The target was a YdcF family protein from Opitutaceae.

Target sequence: MSLPAAEIVYRYLAPRSPLPGEPCDAIIGFGHFDLRIARHCGHLWQAGAAPRLIFTGGVGAGSADLGQPEATAFAATLRAEFPLIPTEALLIEPDSTNTGENVRFTLERARAAGWALDRVVLVATPFRQRRVMRTWQAQGPVGSIALASPPPSDFDQDIARFAEKQENLVAQLPGEIDRLISYANHGWITSETVPAEVLTAAHELRR

Starting antibody Fv, with each chain numbered sequentially: VH: DVQLKQSGPGLVQPSQSLSITCTVSGFSLTKFQMHWVRQSPGKGLEWLGVILVNGKPYYNAAFISRLTISKDNSKSQVFFKMNSLQANDTGIYYCGRGMAGYILTYWGQGTSVTVSS VL: DIQMTQTTSSLSASLGDRVTISCRASQDIRHYLNWYQQKPDGTVKLLIYYARSLQSGVPSRFSGSGSGTDYSLTISNLEQEDIATYFCQQSSSSPATFGGGTKLEIK

Folding the sequences together gives this model.
């Protein structure tokens, strides 16, 4: 038997949209130490999910040991593993330090390049995916359609992956729920009613 | 409604060429990659190749010397041609619409091909 | 090329049974594992993608599991319409490759 409370919260935080009915304008990878984000973006590009890629993320508190901006590390991974992706297909936004800045600075870079963002695939580490979706809904282009596509994973594998980076995934889950509520109250993301089951599970984990 | 309809001959003599047309409806070939897969008694399902939205094909290395994939966006048609068929090329040939990798979300009905020796 | 193995080529089960079909990859495929159903008439459809994600319109009695090199498709409460051959496919690297298939029959 798995630990039900942690997995309940994790699954809520990691939504996946149905496979798209038509291609998107861009695939946007949101910075984290999780290099699977870059690889999954490469797979989506090869599949024709969108013709363009954007990596966004600077040096944040949780990723300072990367020695470079998250978006730059993602680009290096993409180049090494997907060498056929044209250089001009990728934009790098390396200055942002939070999810709101990820969205706003991405819009600035896309506007400067003349790239439409009417329909996008958003790729984040699984437990951040929901907040990334809500941030895009609040701060992205009006009327844009965003599809959630976190890297393929499961909960037990993600626990192990975070532990390899000396990070405790389970300990981070309640804080992510808190941010969904707090940031919506500040207007930084769209609001949602968090299901009572998820709130109960998050409370259990704090003990 | 997404449909992929295949046409083409079922019986081919050795060393001849196979041609199959996949006619699509409910979507545009300017927006989706189209894949080809075959199923043979000896090797099961094999991915053969893909044609990208920009018209550039990529082939499985095992077939690259005798395979041509092309399309006509205005006719909503994808064309499959394989040369120098032998008996072990007997099987069912499918076109498929790709999305999110080599994931074929829609398949044609299949074209049964027999290469008589 | 990544080799995909389905060691059980044929499987018989009764209506209402829970059936599990296994698939093994020759190397880690990072959950880029898809399942297809081929009906006796040759019709093929996607059931599951990314190891666990259920395709739209597929009944919830189908589920996927696994990681690394070992993956499974489970059919709970087997129905007559589930008579088919089931193929796994890795989409982690080119060329995409398929398992040999598992033919499911009703006793």
């Amino acid at each position: 038997m798995s630990l039900p409370a942690a997995e309940i919260v994790y699954r809520y935080l990691a939504p996946r949209s149905p496979l798209p009915g038509e291609p998107c304008d861009a695939i946007i990878g949101f910075g984290h130490f999780d290099l699977r984000i870059a690889r999954h973006c490469g797979h989506l590009w090869q599949a024709g999910a969108a013709p363009r890629l954007i990596f966004t993320g600077g040096v944040g508190a949780g990723s300072a040991d990367l020695g470079q901006p998250e978006a730059t590390a993602f680009a290096a991974t993409l180049r090494a593993e997907f060498p056929l992706i044209p250089t001009e297909a990728l934009l790098i936004e390396p200055d942002s330090t939070n999810t709101g800045e990820n969205v706003r600075f991405t819009l600035e870079r896309a506007r400067a390049a003349g790239w439409a963002l009417d329909r996008v695939v958003l790729v984040a580490t699984p437990f951040r995916q929901r907040r990334v979706m809500r941030t895009w809904q609040a701060q992205g282009p009006v009327g844009s359609i965003a599809l959630a596509s976190p890297p393929p994973s499961d909960f037990d594998q993600d626990i192990a992956r975070f532990a390899e980076k000396q990070e405790n995934l389970v300990a981070q889950l309640p804080g992510e729920i808190d941010r969904l509520i707090s940031y919506a109250n500040h207007g930084w993301i769209t609001s949602e009613t968090v299901p009572a089951e998820v709130l109960t599970a998050a409370h259990e984990l704090r003990r | 409604d997404v449909q992929l309809k295949q046409s083409g001959p079922g019986l081919v003599q050795p060393s001849q060429s196979l041609s199959i047309t996949c006619t699509v409806s409910g979507f545009s070939l300017t927006k989706f990659q189209m894949h080809w897969v075959r199923q043979s008694p000896g090797k099961g399902l094999e991915w053969l190749g893909v044609i990208l939205v920009n018209g550039k094909p990529y082939y499985n290395a095992a077939f690259i010397s005798r395979l041509t994939i092309s399309k006509d966006n205005s006719k909503s048609q994808v064309f499959f041609k394989m040369n120098s068929l032998q008996a072990n090329d007997t099987g069912i040939y499918y076109c498929g619409r790709g999305m999110a990798g080599y994931i074929l979300t829609y398949w044609g009905q299949g074209t049964s091909v027999t290469v008589s020796s | 090329d990544i080799q995909m193995t389905q060691t059980t080529s044929s499987l018989s089960a009764s209506l209402g049974d829970r059936v599990t079909i296994s698939c093994r990859a020759s190397q880690d495929i990072r959950h880029y594992l898809n399942w297809y159903q081929q009906k006796p008439d040759g019709t093929v459809k996607l059931l599951i993608y990314y190891a666990r994600s259920l395709q739209s319109g597929v009944p919830s009695r189908f589920s996927g599991s696994g990681s690394g090199t070992d993956y499974s498709l489970t059919i709970s409460n087997l129905e007559q319409e589930d008579i088919a051959t089931y193929f796994c496919q890795q989409s982690s690297s080119s060329p995409a490759t398929f398992g040999g298939g598992t033919k499911l029959e009703i006793k």

All structures and binding outcomes described here were computed predictions, not measurements.

The first candidate combined heavy Q33N, heavy G98L and light Y49W, and the modeled complex suggested looser binding than for the starting design, the initial reference. Heavy N33 kept the hydrogen bond to the backbone of target Q46 but no longer rested on target A47, which heavy L98 now covered. At framework position 49 of the light chain, tryptophan retained target L19 and also reached target R16. The added packing brought no net benefit, and the cost could not be assigned to any one edit.

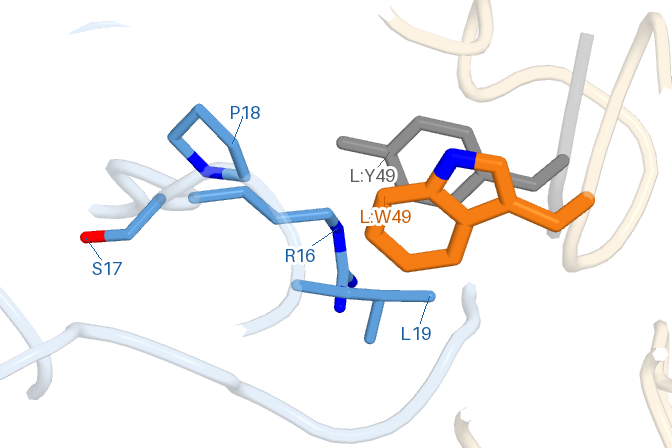
Light Y49W beside target R16, S17, P18 and L19, with the old side chain in gray, the new one in orange and target residues in blue. Throughout, dashed lines are the polar contacts of just the one model drawn; only those that persist from model to model count as bonds in the text.

Heavy G101E, in CDR-H3, was expected to weaken binding. The glycine had only grazed target H43 and A47, whereas the glutamate hydrogen-bonded to H43 and lay against target Q46. Meanwhile, heavy Q33 lost its bond to target Q46, and light H31 lost its packing against target Q157. In this setting, the longer side chain appeared to gain contacts at the expense of existing ones.

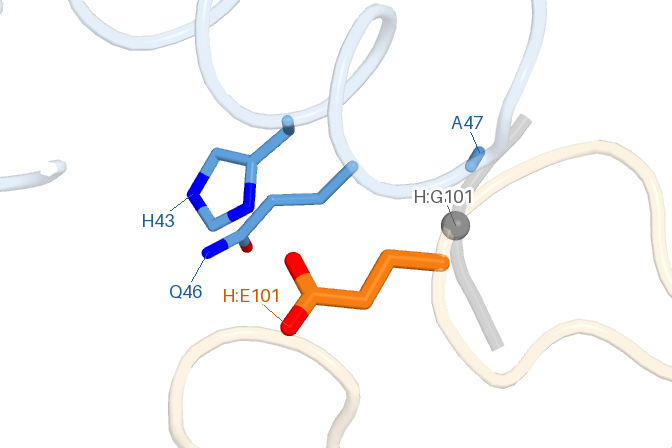
Heavy G101E beside target H43, Q46 and A47.

The predicted effect of light Y50S was to reduce binding sharply. The CDR-L2 tyrosine had lain against target R16, H40 and P152, and with serine the binder could not be placed reliably. Serine keeps a hydroxyl but lacks the broad ring that probably bridged these residues.

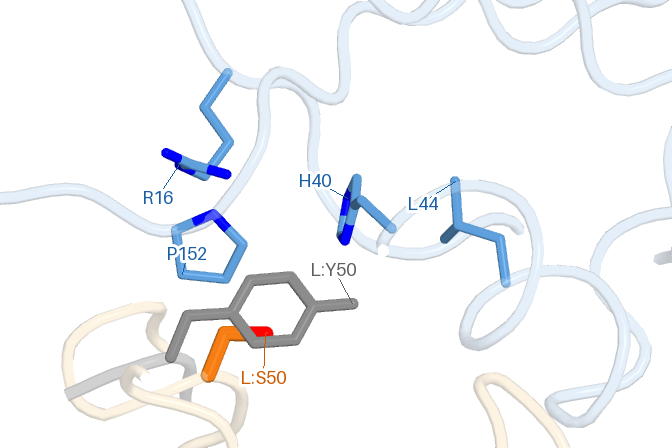
Light Y50S with target R16, H40, L44 and P152.

Modeling of heavy G101Y with light R52S and light A96L suggested much looser binding. In the reference, heavy G101 had scarcely met the target, light R52 had sat near the like charge of target R11, and light A96 had made no consistent contact. Any relief of charge repulsion was evidently insufficient. The added bulk may have crowded the interface, but no dependable complex emerged to show the cause.

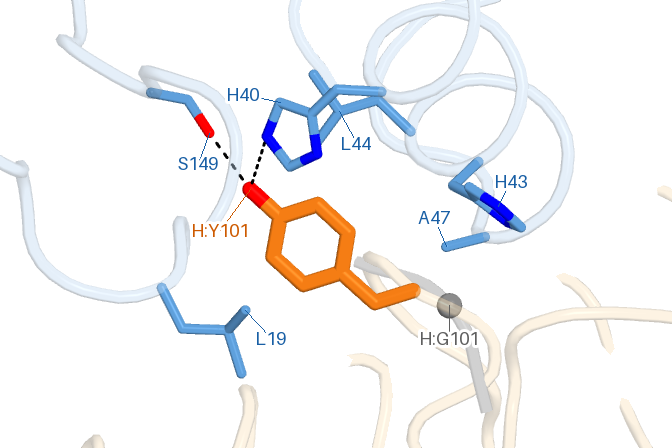
Heavy G101Y among target L19, H40, H43, L44, A47 and S149.

The candidate carrying heavy K31Y, heavy M99F and light S53Q was expected to bind more weakly. Heavy Y31, in CDR-H1, stayed against target P23 but gave up the lysine's salt bridge to target E22. Heavy F99 met target P20 as methionine had, and light Q53 made fuller contact with target R16. The missing charge pair was a plausible cause, although it was not tested separately.

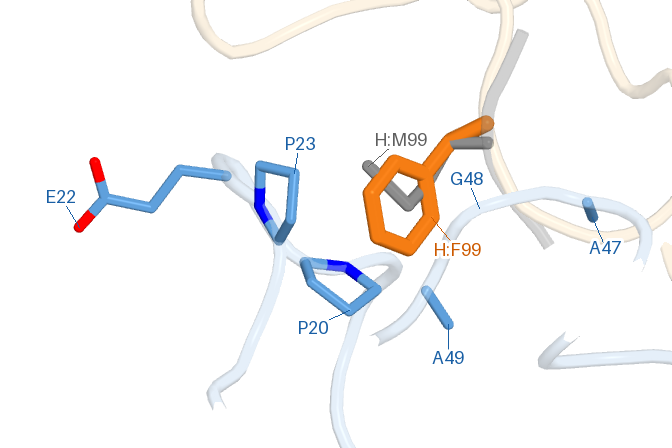
Heavy M99F near target P20, E22, P23 and A47 to A49.

Together, heavy G101E, heavy Y102V and light H31F had the predicted effect of greatly boosting binding. This time heavy E101 lay along target L19 and L44 and hydrogen-bonded to target S149. Heavy V102 brushed target L19 and A47, where the tyrosine had made no lasting contact. In CDR-L1, light F31 gave up the histidine's hydrogen bonds to target D154 and Q157 but spread across target P152, S153, D154 and Q157.

Heavy A100 also settled against target P20 and A49, and the backbone of light S91 bonded to target H43. Since heavy G101E alone had been unfavorable, the gain presumably depended on one or both of its companions. This candidate became the reference.

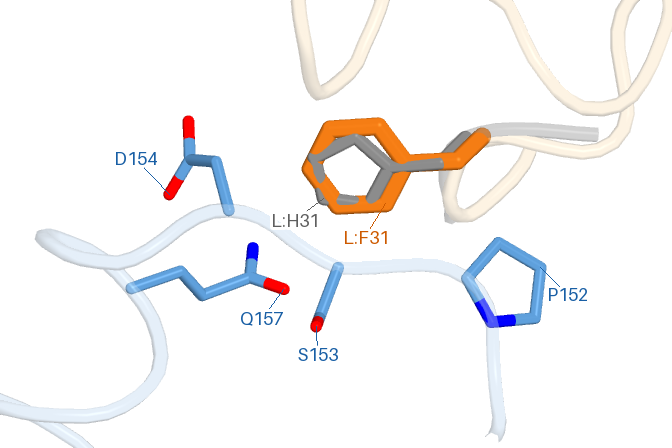
Light H31F beside target P152, S153, D154 and Q157.

For heavy Q33S, heavy E101R and light R52K, the modeled complex suggested far looser binding than for the new reference. Heavy R101 bonded to target Q46 and left the glutamate's site at target L19, L44 and S149, while heavy A100 came away from target P20 and A49. Heavy S33 lost even the glutamine's glancing contacts. Light K52 preserved the salt bridge that R52 now made with target D154, so the heavy-chain edits were the likelier cause.

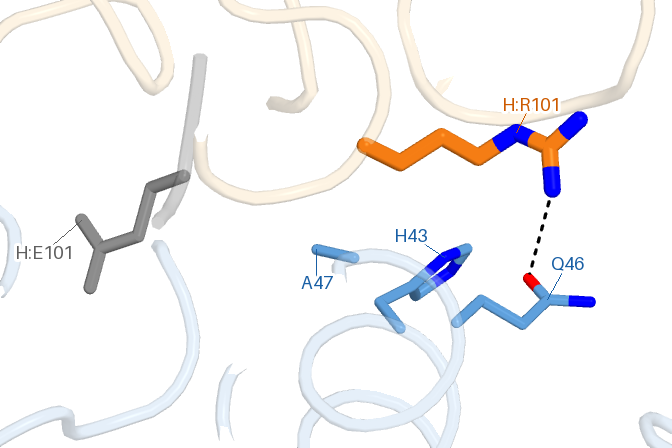
Heavy E101R with target H43, Q46 and A47, the old binder superimposed on the new pose.

Heavy I103P was expected to improve binding. Neither residue at this CDR-H3 position made steady contact with the target, and the bond from light S91 to target H43 disappeared, so the contacts did not explain the gain. Proline restricts the backbone and may have favored a suitable loop shape. The edit was carried into the reference.

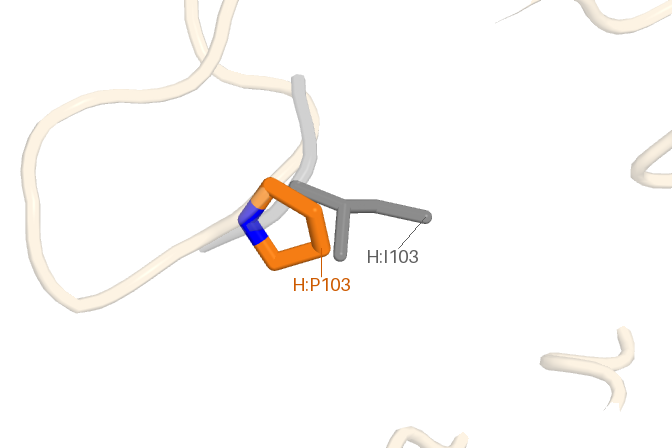
Heavy I103P, with no target residue near enough to be drawn.

In the prediction, heavy E101G left binding essentially as it was. Glycine gave up the packing against target L19 and L44 and the hydrogen bond to target S149, and a backbone hydrogen bond between heavy A100 and target A49 was also lost. These interactions apparently added little net benefit, perhaps because partly burying a carboxylate carries its own cost. The reference kept heavy E101.

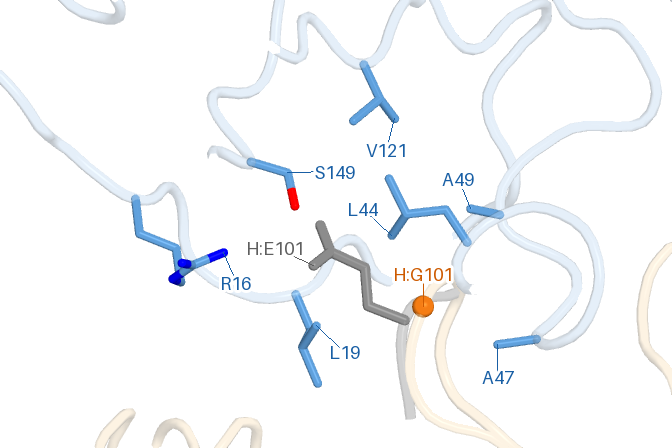
Heavy E101G among target L19, L44, A47, A49 and S149.

Modeling of heavy Y58W with light Y32N and light R52F pointed to much looser binding. In the reference, heavy Y58 had touched target L84, and light R52 had paired with target D154. Light Y32 had hydrogen-bonded to target H40 while resting against H40, H43 and P152. The candidate had no trustworthy placement on the target. Removing both a well-packed ring and a complementary charge could account for this, but the edits were not separated.

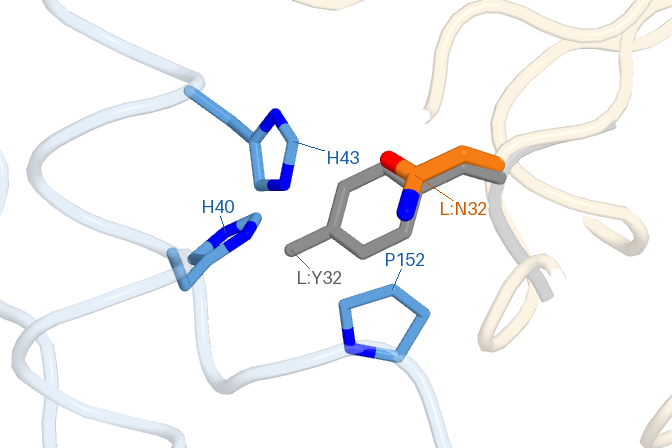
Light Y32N with target H40, H43 and P152, the candidate superimposed on the earlier design's pose.

Heavy A100L, light Y50Q and light S53Y were together expected to weaken binding substantially. Heavy L100 reached target L19 and L44 but lost the alanine's contacts with target A49, and heavy E101 withdrew from target L19 and S149. Light Q50 hydrogen-bonded to target R16, which light Y53 also covered, but it no longer met target H40. The salt bridge from light R52 to target D154 was lost as well. Crowding in CDR-H3 and removal of the light Y50 ring may both have contributed.

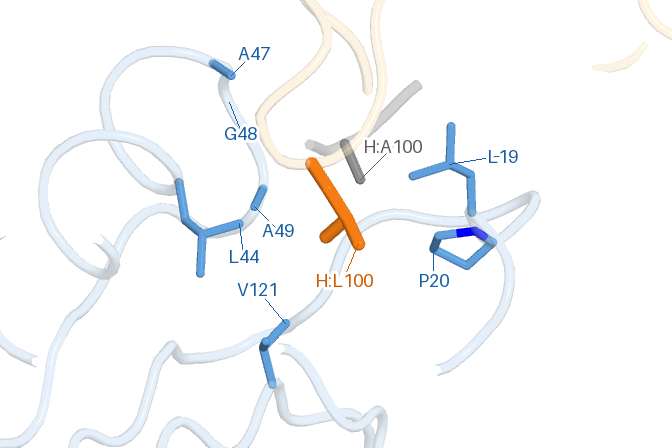
Heavy A100L among target L19, P20, L44, A49 and V121.

The computed effect of light F31Q was a large reduction in binding. Glutamine stayed against target P152 and S153 and hydrogen-bonded to target Q157, but lost the ring's packing against target D154 and Q157. Heavy M99 and A100 also parted from target L19 and A49, respectively. This patch seemed to favor a broad nonpolar ring over a flexible hydrogen-bonding partner, despite its polar residues.

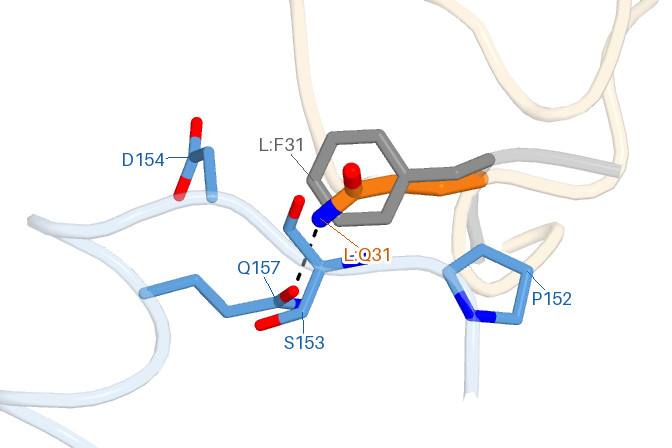
Light F31Q beside target P152, S153, D154 and Q157.

With heavy Q33N alone, the modeled complex suggested far looser binding. The shorter CDR-H1 amide still bonded to the backbone of target Q46, but heavy M99 left target L19, and heavy A100 lost its backbone bond to target A49. That bond had been dispensable with heavy E101G, so the contacts offered only a partial explanation. Reaching target Q46 with a shorter side chain may have shifted the neighboring loop.

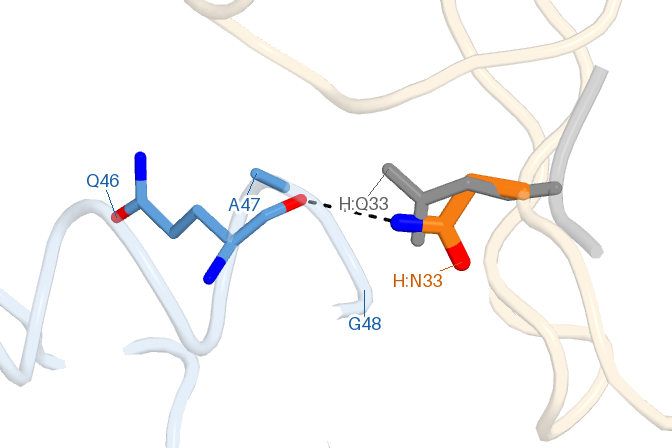
Heavy Q33N beside target Q46, A47 and G48.

Light Y50N was expected to weaken binding markedly. Asparagine retained target P152 but not R16 or H40, and heavy M99 and V102 both lost contact with target L19. As with serine and glutamine, a smaller polar side chain appeared unable to replace the tyrosine ring.

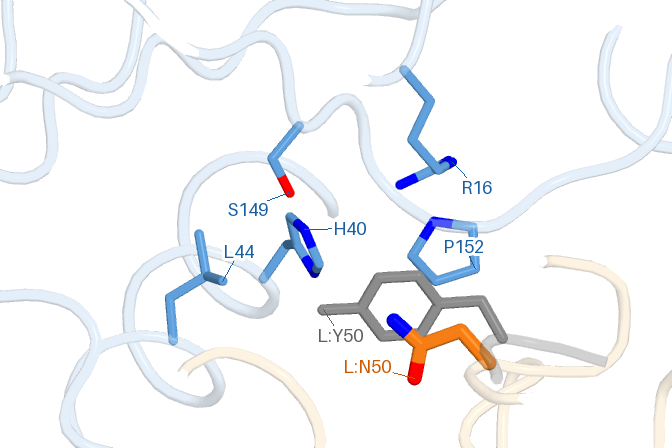
Light Y50N with target R16, H40, L44, S149 and P152.

The best design overall carried heavy G101E, heavy Y102V, heavy I103P and light H31F. It was predicted to bind far better than the starting design, with a confidently modeled interface.

Final sequence: VH: DVQLKQSGPGLVQPSQSLSITCTVSGFSLTKFQMHWVRQSPGKGLEWLGVILVNGKPYYNAAFISRLTISKDNSKSQVFFKMNSLQANDTGIYYCGRGMAEVPLTYWGQGTSVTVSS VL: DIQMTQTTSSLSASLGDRVTISCRASQDIRFYLNWYQQKPDGTVKLLIYYARSLQSGVPSRFSGSGSGTDYSLTISNLEQEDIATYFCQQSSSSPATFGGGTKLEIK

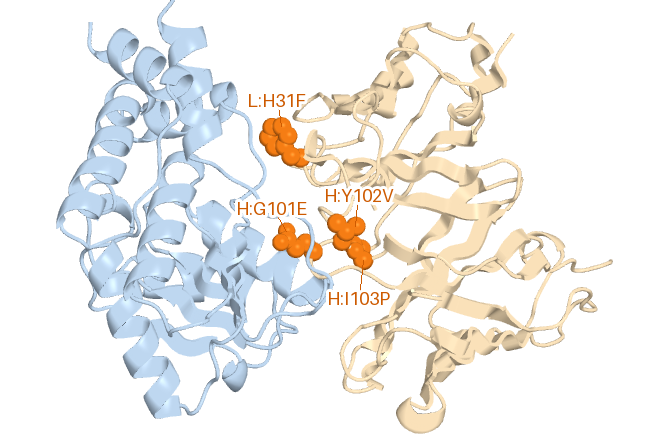
The whole final complex, with the target in pale blue, the binder in pale orange and side chains that differ from the start as orange spheres.

The predictions favored a binder that laid aromatic side chains around target P152. The clearest cases were light Y50, extending to target R16 and H40, and light F31, extending to target D154 and Q157. Light Y32 fit the same pattern, although it was edited only in combination. The same caveat applied to the positive charges at heavy 31 and light 52, opposite target E22 and D154.

On the heavy chain, the predictions favored glutamine at position 33 to reach the backbone of target Q46, and proline at 103. The preferred CDR-H3 placed M99 and the compact A100 and V102 along target L19, P20 and A49, and in that loop position 101 accepted either glutamate or glycine. The predictions argued against small polar replacements for the light-chain rings, shortening heavy Q33 and, less certainly, bulky residues at heavy 100 or 101. An added hydrogen bond or packing contact was not in itself a sign of better predicted binding.